Changes to a minibinder against phosphoglycolate phosphatase

The target was phosphoglycolate phosphatase from Desulfoferula mesophilus.

Target sequence: MEQKLMPPYDLVMLDFDGTLVDSASSVVHCVQRTFAAQGEEPPSEAAIRATIGLPLPDALTQLRGKGGREKGQTWARAYREIFMTEGPPRLHLFEGAARFLAALADQEIPAIIVSARKAEITNMLLDKFGLSETIMEVFGDSPQGPNKPDPRLYEELIRPRFGNPPPRKMIMVGDTHIDLEFAHNTGAASCWVSYGYGDAQKCRGMQPDFEVSCPADLLNLF

Starting binder: MSEKQKEELEEEAIENLKNIDGLDDELVEKLTEEIMEKKIKKYPEIKKNIPDFTPEDLVTSVQYQVIAKIDYIENGTFYEDSENYRI

Folding the sequences together gives this model.
Amino acid sequence: MEQKLMPPYDLVMLDFDGTLVDSASSVVHCVQRTFAAQGEEPPSEAAIRATIGLPLPDALTQLRGKGGREKGQTWARAYREIFMTEGPPRLHLFEGAARFLAALADQEIPAIIVSARKAEITNMLLDKFGLSETIMEVFGDSPQGPNKPDPRLYEELIRPRFGNPPPRKMIMVGDTHIDLEFAHNTGAASCWVSYGYGDAQKCRGMQPDFEVSCPADLLNLF
Amino acid sequence: MSEKQKEELEEEAIENLKNIDGLDDELVEKLTEEIMEKKIKKYPEIKKNIPDFTPEDLVTSVQYQVIAKIDYIENGTFYEDSENYRI
């Protein structure tokens, strides 16, 4: 057998939060600190994790179990004050994420980030993590769009970076249904990471091509 | 925290932020000075509440807040509110 191992994908699109970066620890800390600062019993980590994905005022209203959305907005402002100091230093890579990216670089497989986070903040965090040279480009949230899951993000912004022919075998790796929808919309293979923050029932119902339960197992796709 | 330390942390934050595409250098310099001054003033209180909080953590926090404030100035939104419903 004369088989030269070829990378199975010539473009890897990666979500950031919930896929490469553990943001939940920072959110849990800052929510618990917010409750303590307001003189109320902090919710459990599990309860807080279950609200990730809701608008912040709604999440805080649900966690408090009382008051209307107006109180949730007041608590959201208190949370933001705490987060601006205590949140960002608590953002860190999932174990195995840096090794995964290094392996992609060793195989010369282009990796880009497609994130709901603003690109400037994502790049700041990549610099902090020492990963700026391992990511080809960041495509972050833009008020003017296009943003995932809109396939125009691929057709209009990502695809032109690659010339002709465009990438033939793409994979989108992410933790939420939005990432899986983006994969579908662009013709990429879909990899759902179950260690992230997405709704497991909804994501599995979308029948992703791959399911990965820890970042180290991402290497098995390559 | 000494005035020399403040200047060193401020210069570090500015240098890091100027390396990020898409940020207005004049706003970076102005906002970093303002925000760093406010956070250094609160540093003893922060350290009391979080004993392992470091001056490098302060730099990270200042950088984050500068970017968030530039986004607010340019787009008229609280970018962090949108992000926070997810994370």

All structures and effects on binding described here came from a prediction model, and none from a laboratory test.

Round 1. With D71F, Y79K and I87G, the binder was predicted to bind the target far less tightly than the starting design. The model could not place the variant reliably, so only the old contacts offered clues. Binder D71, in helix 3, had formed a salt bridge with target K118, and binder loop residue Y79 had rested against target K118 and I121. I87, at the binder's C-terminus, had contacted target S23, V27 and I52. Removing the acid, adding a positive charge near a lysine and deleting a hydrophobic side chain could each have hurt. The starting design remained the current lead.

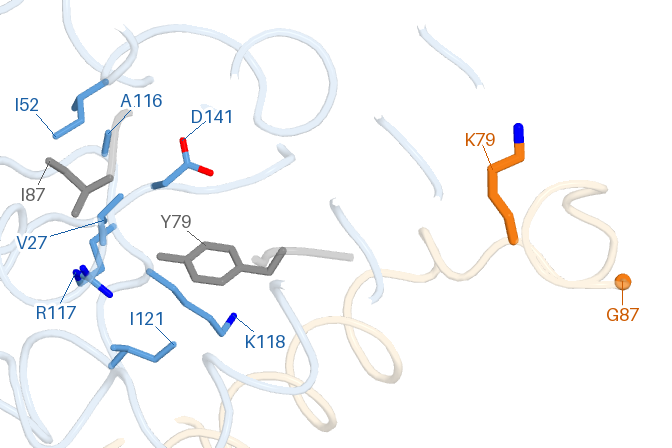
I87G and Y79K laid onto the earlier pose near target V27, I52, K118 and I121, with old side chains gray, new ones orange and target residues blue. Each close-up shows one of several predicted models, with close polar atoms joined by dashes; the text goes by what most predictions agree on, which may be fewer bonds.

Round 2. The I20L, D57E and Y85S variant showed much poorer predicted binding, with no dependable placement, and was dropped. In the current lead, binder loop residue I20 lay against target E120 and M124, D57 in helix 3 against target P89, and loop residue Y85 against target P55. Serine gave up an aromatic ring that suited a proline surface, but the two conservative changes could not be ruled out as causes.

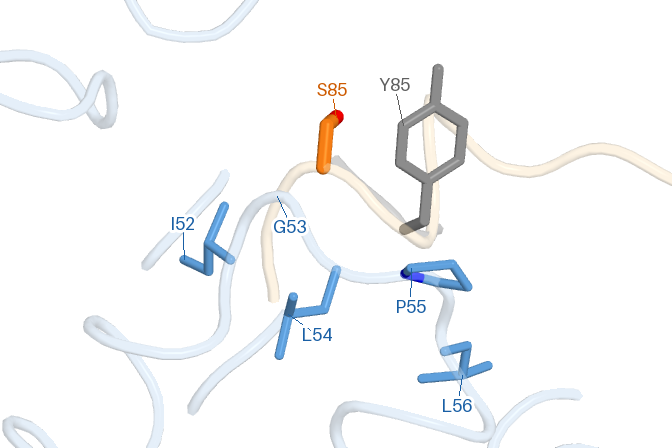
Y85S laid onto the earlier pose, beside target L54, P55 and L56.

Round 3. F53D with E83K, set against the current lead, was predicted to be far worse. The complex was too uncertain to read, and both loop changes were discarded. Binder F53 had leaned on target T85, while binder E83 had only grazed target A116. Aspartate put a charge in place of a nonpolar ring, and lysine brought a positive charge toward the basic target residues R117 and K118. Either might have been costly.

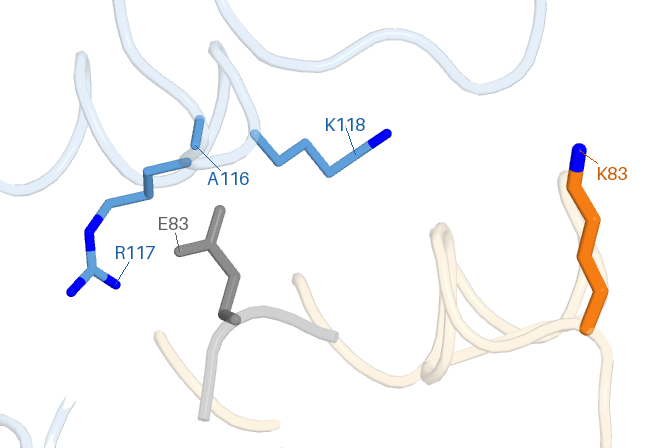
E83K laid onto the earlier pose, near target A116, R117 and K118.

Round 4. With I20Q, L23I and I46F, the binder was expected to hold the target much less tightly, and the current lead stayed. No trustworthy arrangement emerged. Binder I20 and L23 had shared the surface around target E120, with I20 also reaching target M124, and I46 in binder helix 2 had met target T85. These aliphatic side chains may have fitted too closely to tolerate added polarity, shifted branching or extra bulk.

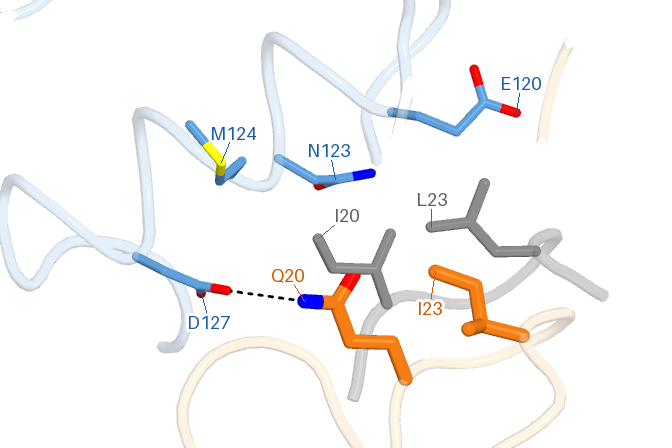
I20Q and L23I with target E120, N123, M124 and D127.

Round 5. The T77Y and Y79P variant showed better predicted binding and became the current lead. Both changes lay in the loop after binder helix 3. Binder T77 had had no stable partner, and tyrosine there just brushed target P143. Proline at binder position 79 kept the contact with target I121 but not with K118. Binder I20 now reached target N123, binder A68 reached target M84, and binder F78 reached target R80, although binder K39 lost its hydrogen bond to the target M84 backbone. Proline may have stiffened the loop in a useful shape, but neither change was tested alone.

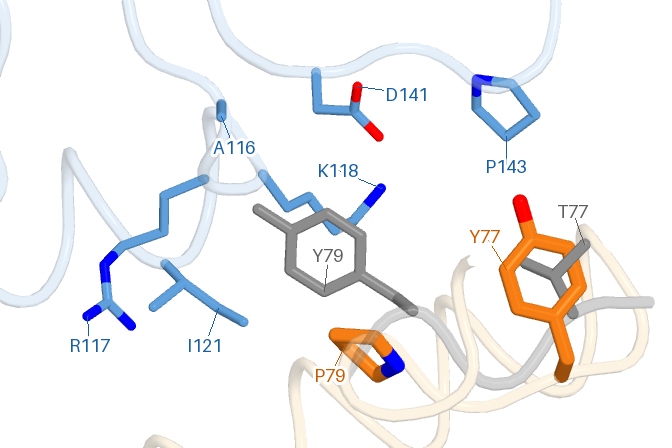
Y79P and T77Y near target K118, I121 and P143.

Round 6. N49L with Y85F came out worse than the current lead in the prediction and was not kept. The binder shifted on the target. Its position 49, in helix 2, left target R33 and, as leucine, lay against target E108 and P110. Binder Y85 had rested on target L56, whereas phenylalanine only skimmed target L54, P55 and L56. The salt bridge from binder D81 to target R80 also disappeared. A polar amide may have suited the arginine better than leucine did, though the shift obscured each change's share.

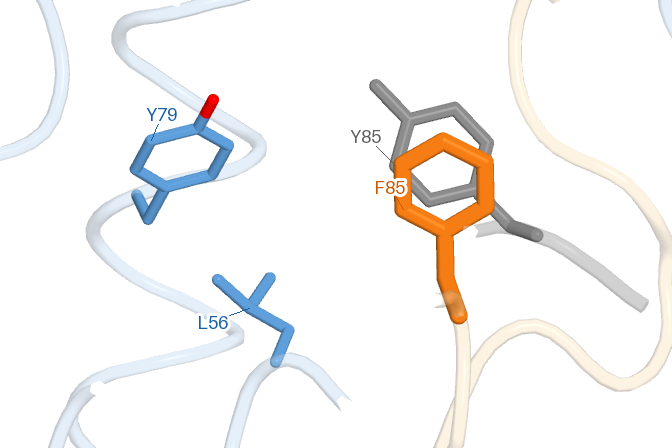
Y85F beside target L56 and Y79.

Round 7. With S61E, F78L and P79T, the binder was predicted to bind far less tightly, so the current lead stood. The model settled on no clear placement. Binder S61, in helix 3, had sat against target T85 and hydrogen-bonded to its backbone, a close approach that probably left little room for glutamate. The loop changes removed the ring lying on target R80 and M84 and the proline touching target I121, and either loss could have contributed.

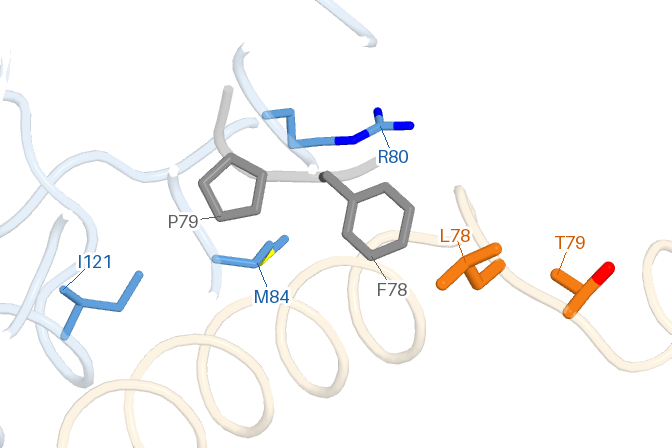
F78L and P79T laid onto the earlier pose, with target R80, M84 and I121.

Round 8. The T60V, S61L and I67Y variant showed much poorer predicted binding and was set aside. All these changes were in binder helix 3. Valine at position 60 kept target K128 but lost P88 and P89. Leucine at 61 spread over target T85, P88 and P89, without serine's hydrogen bond to the backbone. Tyrosine at 67 hydrogen-bonded to target E120 and lost K118. Meanwhile binder I20 came away from target N123 and M124, and binder L23 from target E120. The larger side chains may have pried these loop residues off the target, outweighing a new salt bridge between binder D57 and target K128.

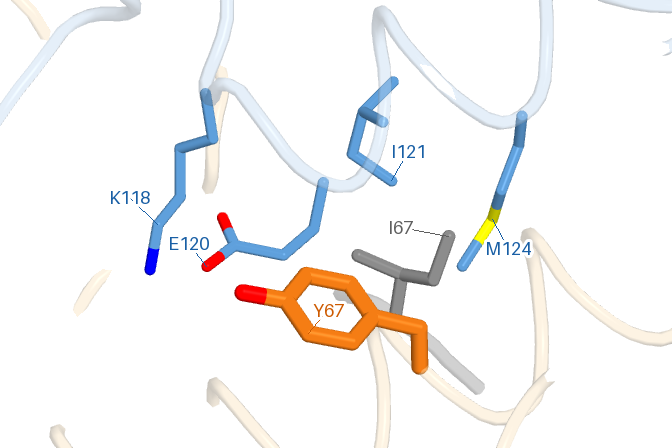
I67Y among target K118, E120, I121 and M124.

Round 9. Compared with the current lead, L23H with Q65Y was predicted to be worse and was not carried forward. Histidine at binder position 23 made only glancing contact with target E120, where leucine had sat firmly. Tyrosine at 65, in helix 3, met target M84 as glutamine had, while binder A68 lost that methionine. The ring thus found no new partner, and a new hydrogen bond from binder R86 to the target G53 backbone apparently did not offset the losses.

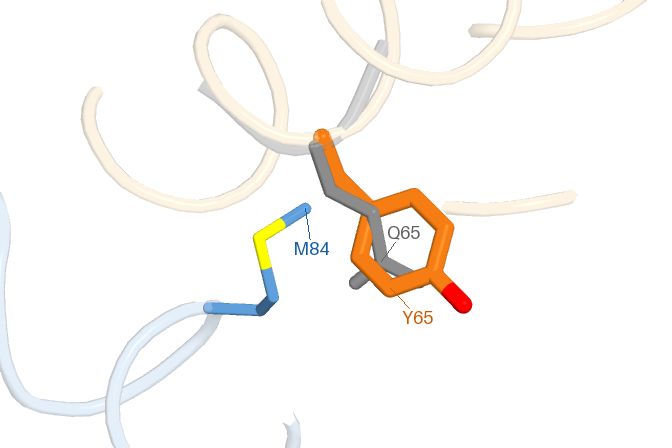
Q65Y next to target M84.

Round 10. With N16D, L23Y and I50L, the modelled binder held the target less tightly, and the current lead was retained. Position 16, in binder helix 1, lost its faint contact with target D127, as might be expected of two acids. Binder Y23 still lay against target E120, and binder loop residue L50 added target R90 to the existing H29 and E86 contacts. Binder Q63 gained a hydrogen bond to target K128, but binder I20 lost target N123 and M124. Charge repulsion or the bulkier tyrosine could have displaced it.

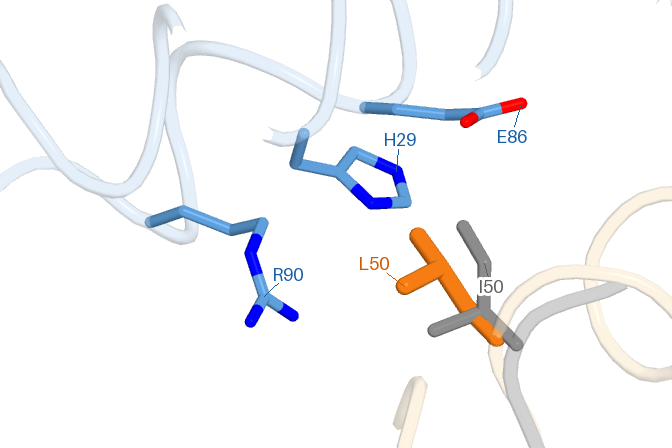
I50L with target H29, E86 and R90.

Round 11. The F53Y and E80S variant showed far poorer predicted binding and was dropped. Binder F53 had rested on target P89, and tyrosine instead hydrogen-bonded to the target T85 backbone. Binder loop residue E80 had lain along target R80, whereas serine only brushed target M84. Further away, binder Y85 lost target L56 and binder I87 lost target I52. Shortening the acid may have loosened the binder's tail, and the added hydroxyl at 53 may have been a poor exchange for nonpolar contact.

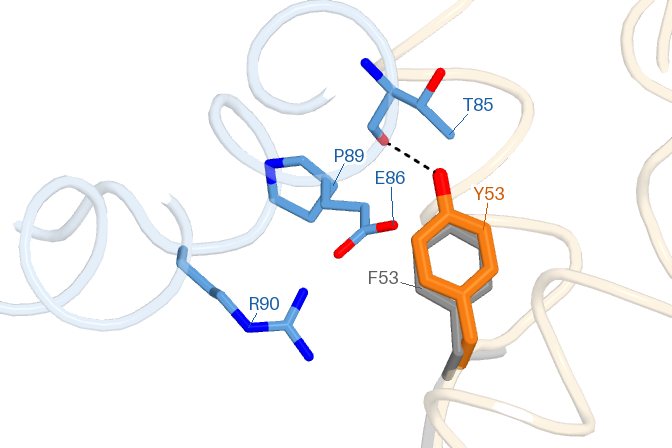
F53Y near target T85, E86, P89 and R90.

Round 12. For I20L, Y64I and I87V against the current lead, the prediction was far worse, and the changes were discarded. The binder moved on the target. Binder Y64, in helix 3, had spanned target F83, M84, P88, I121 and M124, and isoleucine no longer reached F83 or M84. Binder I87 had nestled among target V27, I52, L56 and A59, with a backbone hydrogen bond to L54. As valine it relocated to target F83 and M84, its backbone bonding to target R117. Binder L20 kept only weak contact with target E120, N123 and M124. Shrinking side chains at both hydrophobic sites plausibly let the binder slide.

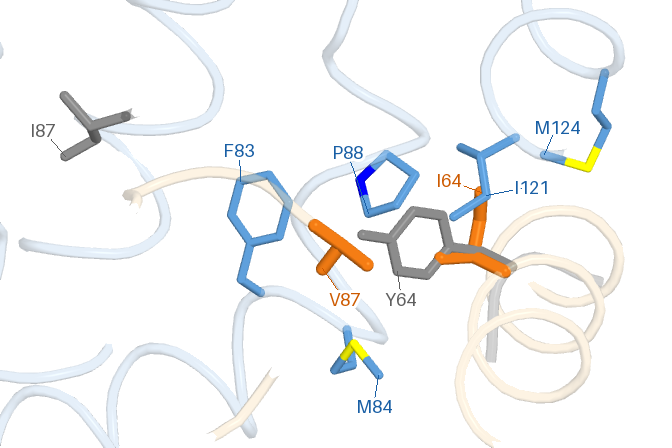
I87V and Y64I, with the old binder laid onto the new pose, near target F83, M84, P88, I121 and M124.

Round 13. With N19R, D81E and Y85F, the binder was predicted to bind more tightly, and this variant became the current lead. Position 19 in binder helix 1 had had no lasting contact, and arginine formed a salt bridge with target D127. Binder E81 stayed against target R80 without aspartate's salt bridge. Binder Y85 had contacted target L56, but phenylalanine settled among target V27, V31, L56, A59 and Y79, a largely nonpolar pocket that probably suited a ring without a hydroxyl. Binder K39 regained its hydrogen bond to the target M84 backbone, and the binder E80 backbone bonded to target R80. Y85F had not reached this pocket in round 6, so its fit seemed to depend on the accompanying changes.

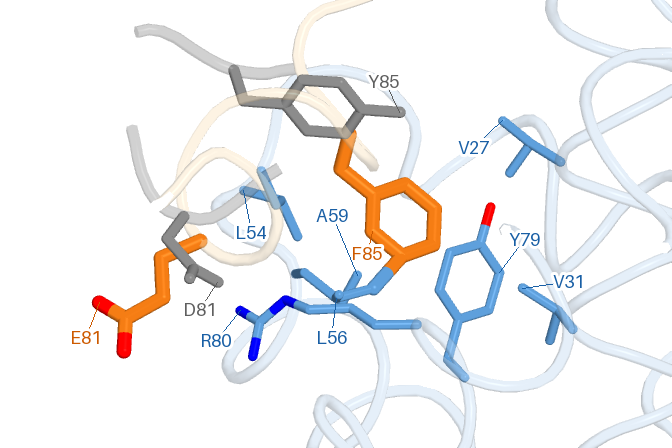
Y85F and D81E, with the old binder laid onto the new pose, near target V27, V31, L56, A59, Y79 and R80.

Round 14. The S61D, I67V and E83L variant showed much poorer predicted binding, had no reliable placement and was not kept. Like glutamate and leucine before it, aspartate at binder position 61 may have fitted badly where serine bonded to the target T85 backbone. Valine at binder position 67 offered less surface to target E120, I121 and M124, and leucine at binder position 83 removed an acid that had lightly touched target K118.

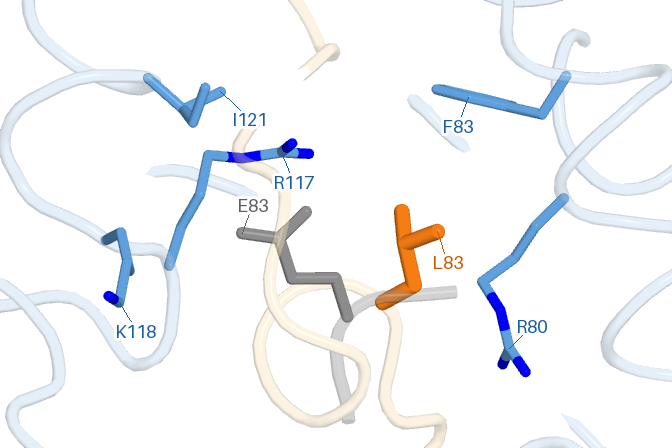
E83L near target R80, F83, R117 and K118.

Round 15. L23I with N75T was predicted to be worse than the current lead, which stayed in place. Binder I23 lost steady contact with target E120, and T75, in helix 3, lost asparagine's slight contact with target K118 and Q144. Binder I20 slipped from target N123 and M124, and binder T60 from target P89, although binder Y64 gained a hydrogen bond to target R117. Isoleucine branches closer to the backbone than leucine, which may have spoiled the fit at position 23.

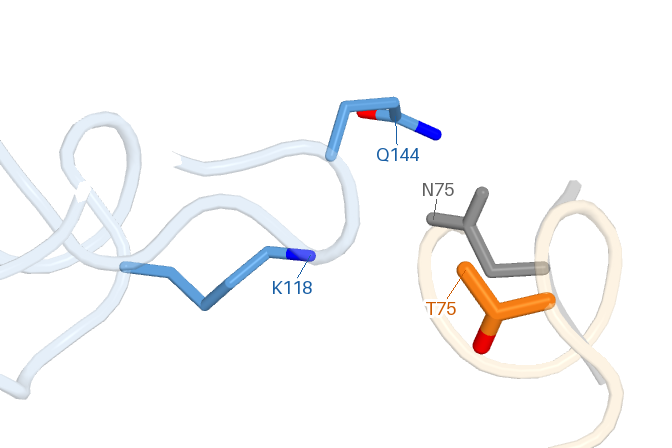
N75T beside target K118 and Q144.

The best design overall came from round 13. It carried N19R, T77Y, Y79P, D81E and Y85F, had a confidently modelled interface and was predicted to bind better than the start.

Final binder: MSEKQKEELEEEAIENLKRIDGLDDELVEKLTEEIMEKKIKKYPEIKKNIPDFTPEDLVTSVQYQVIAKIDYIENGYFPEESENFRI

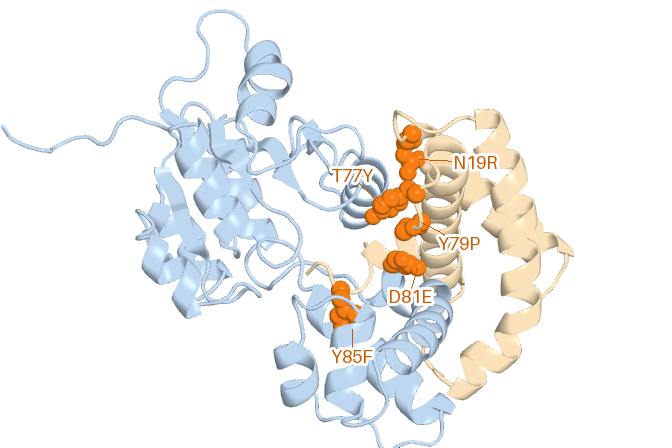
The whole final complex, with the target pale blue, the binder pale orange and side chains that differ from the start as orange spheres.

For this target, the predictions favored a binder whose helix 3 covered the surface around target M84, P88, I121 and M124. That meant a large aromatic at binder position 64, isoleucine at 67, threonine at 60 and a small serine at 61 to bond with the target T85 backbone. Binder I20 and L23 covered the area around target E120, and binder F53 lay on target T85 and P89. In the tail, binder F85 and I87 supplied hydrophobic bulk around target V27, I52 and L56, following a loop that held Y77, F78 and P79. Complementary charges bordered these patches, with binder R19 at target D127, binder D71 at target K118, and binder E80 and E81 beside target R80.

The predictions disfavored variants that enlarged or charged binder position 61, shrank 64 or 87, resized 67, made 53 more polar, or replaced I20 or L23, even with an isomer. New hydrogen bonds did not rescue variants that lost close packing. Because every round combined changes, these preferences are inferences about individual positions.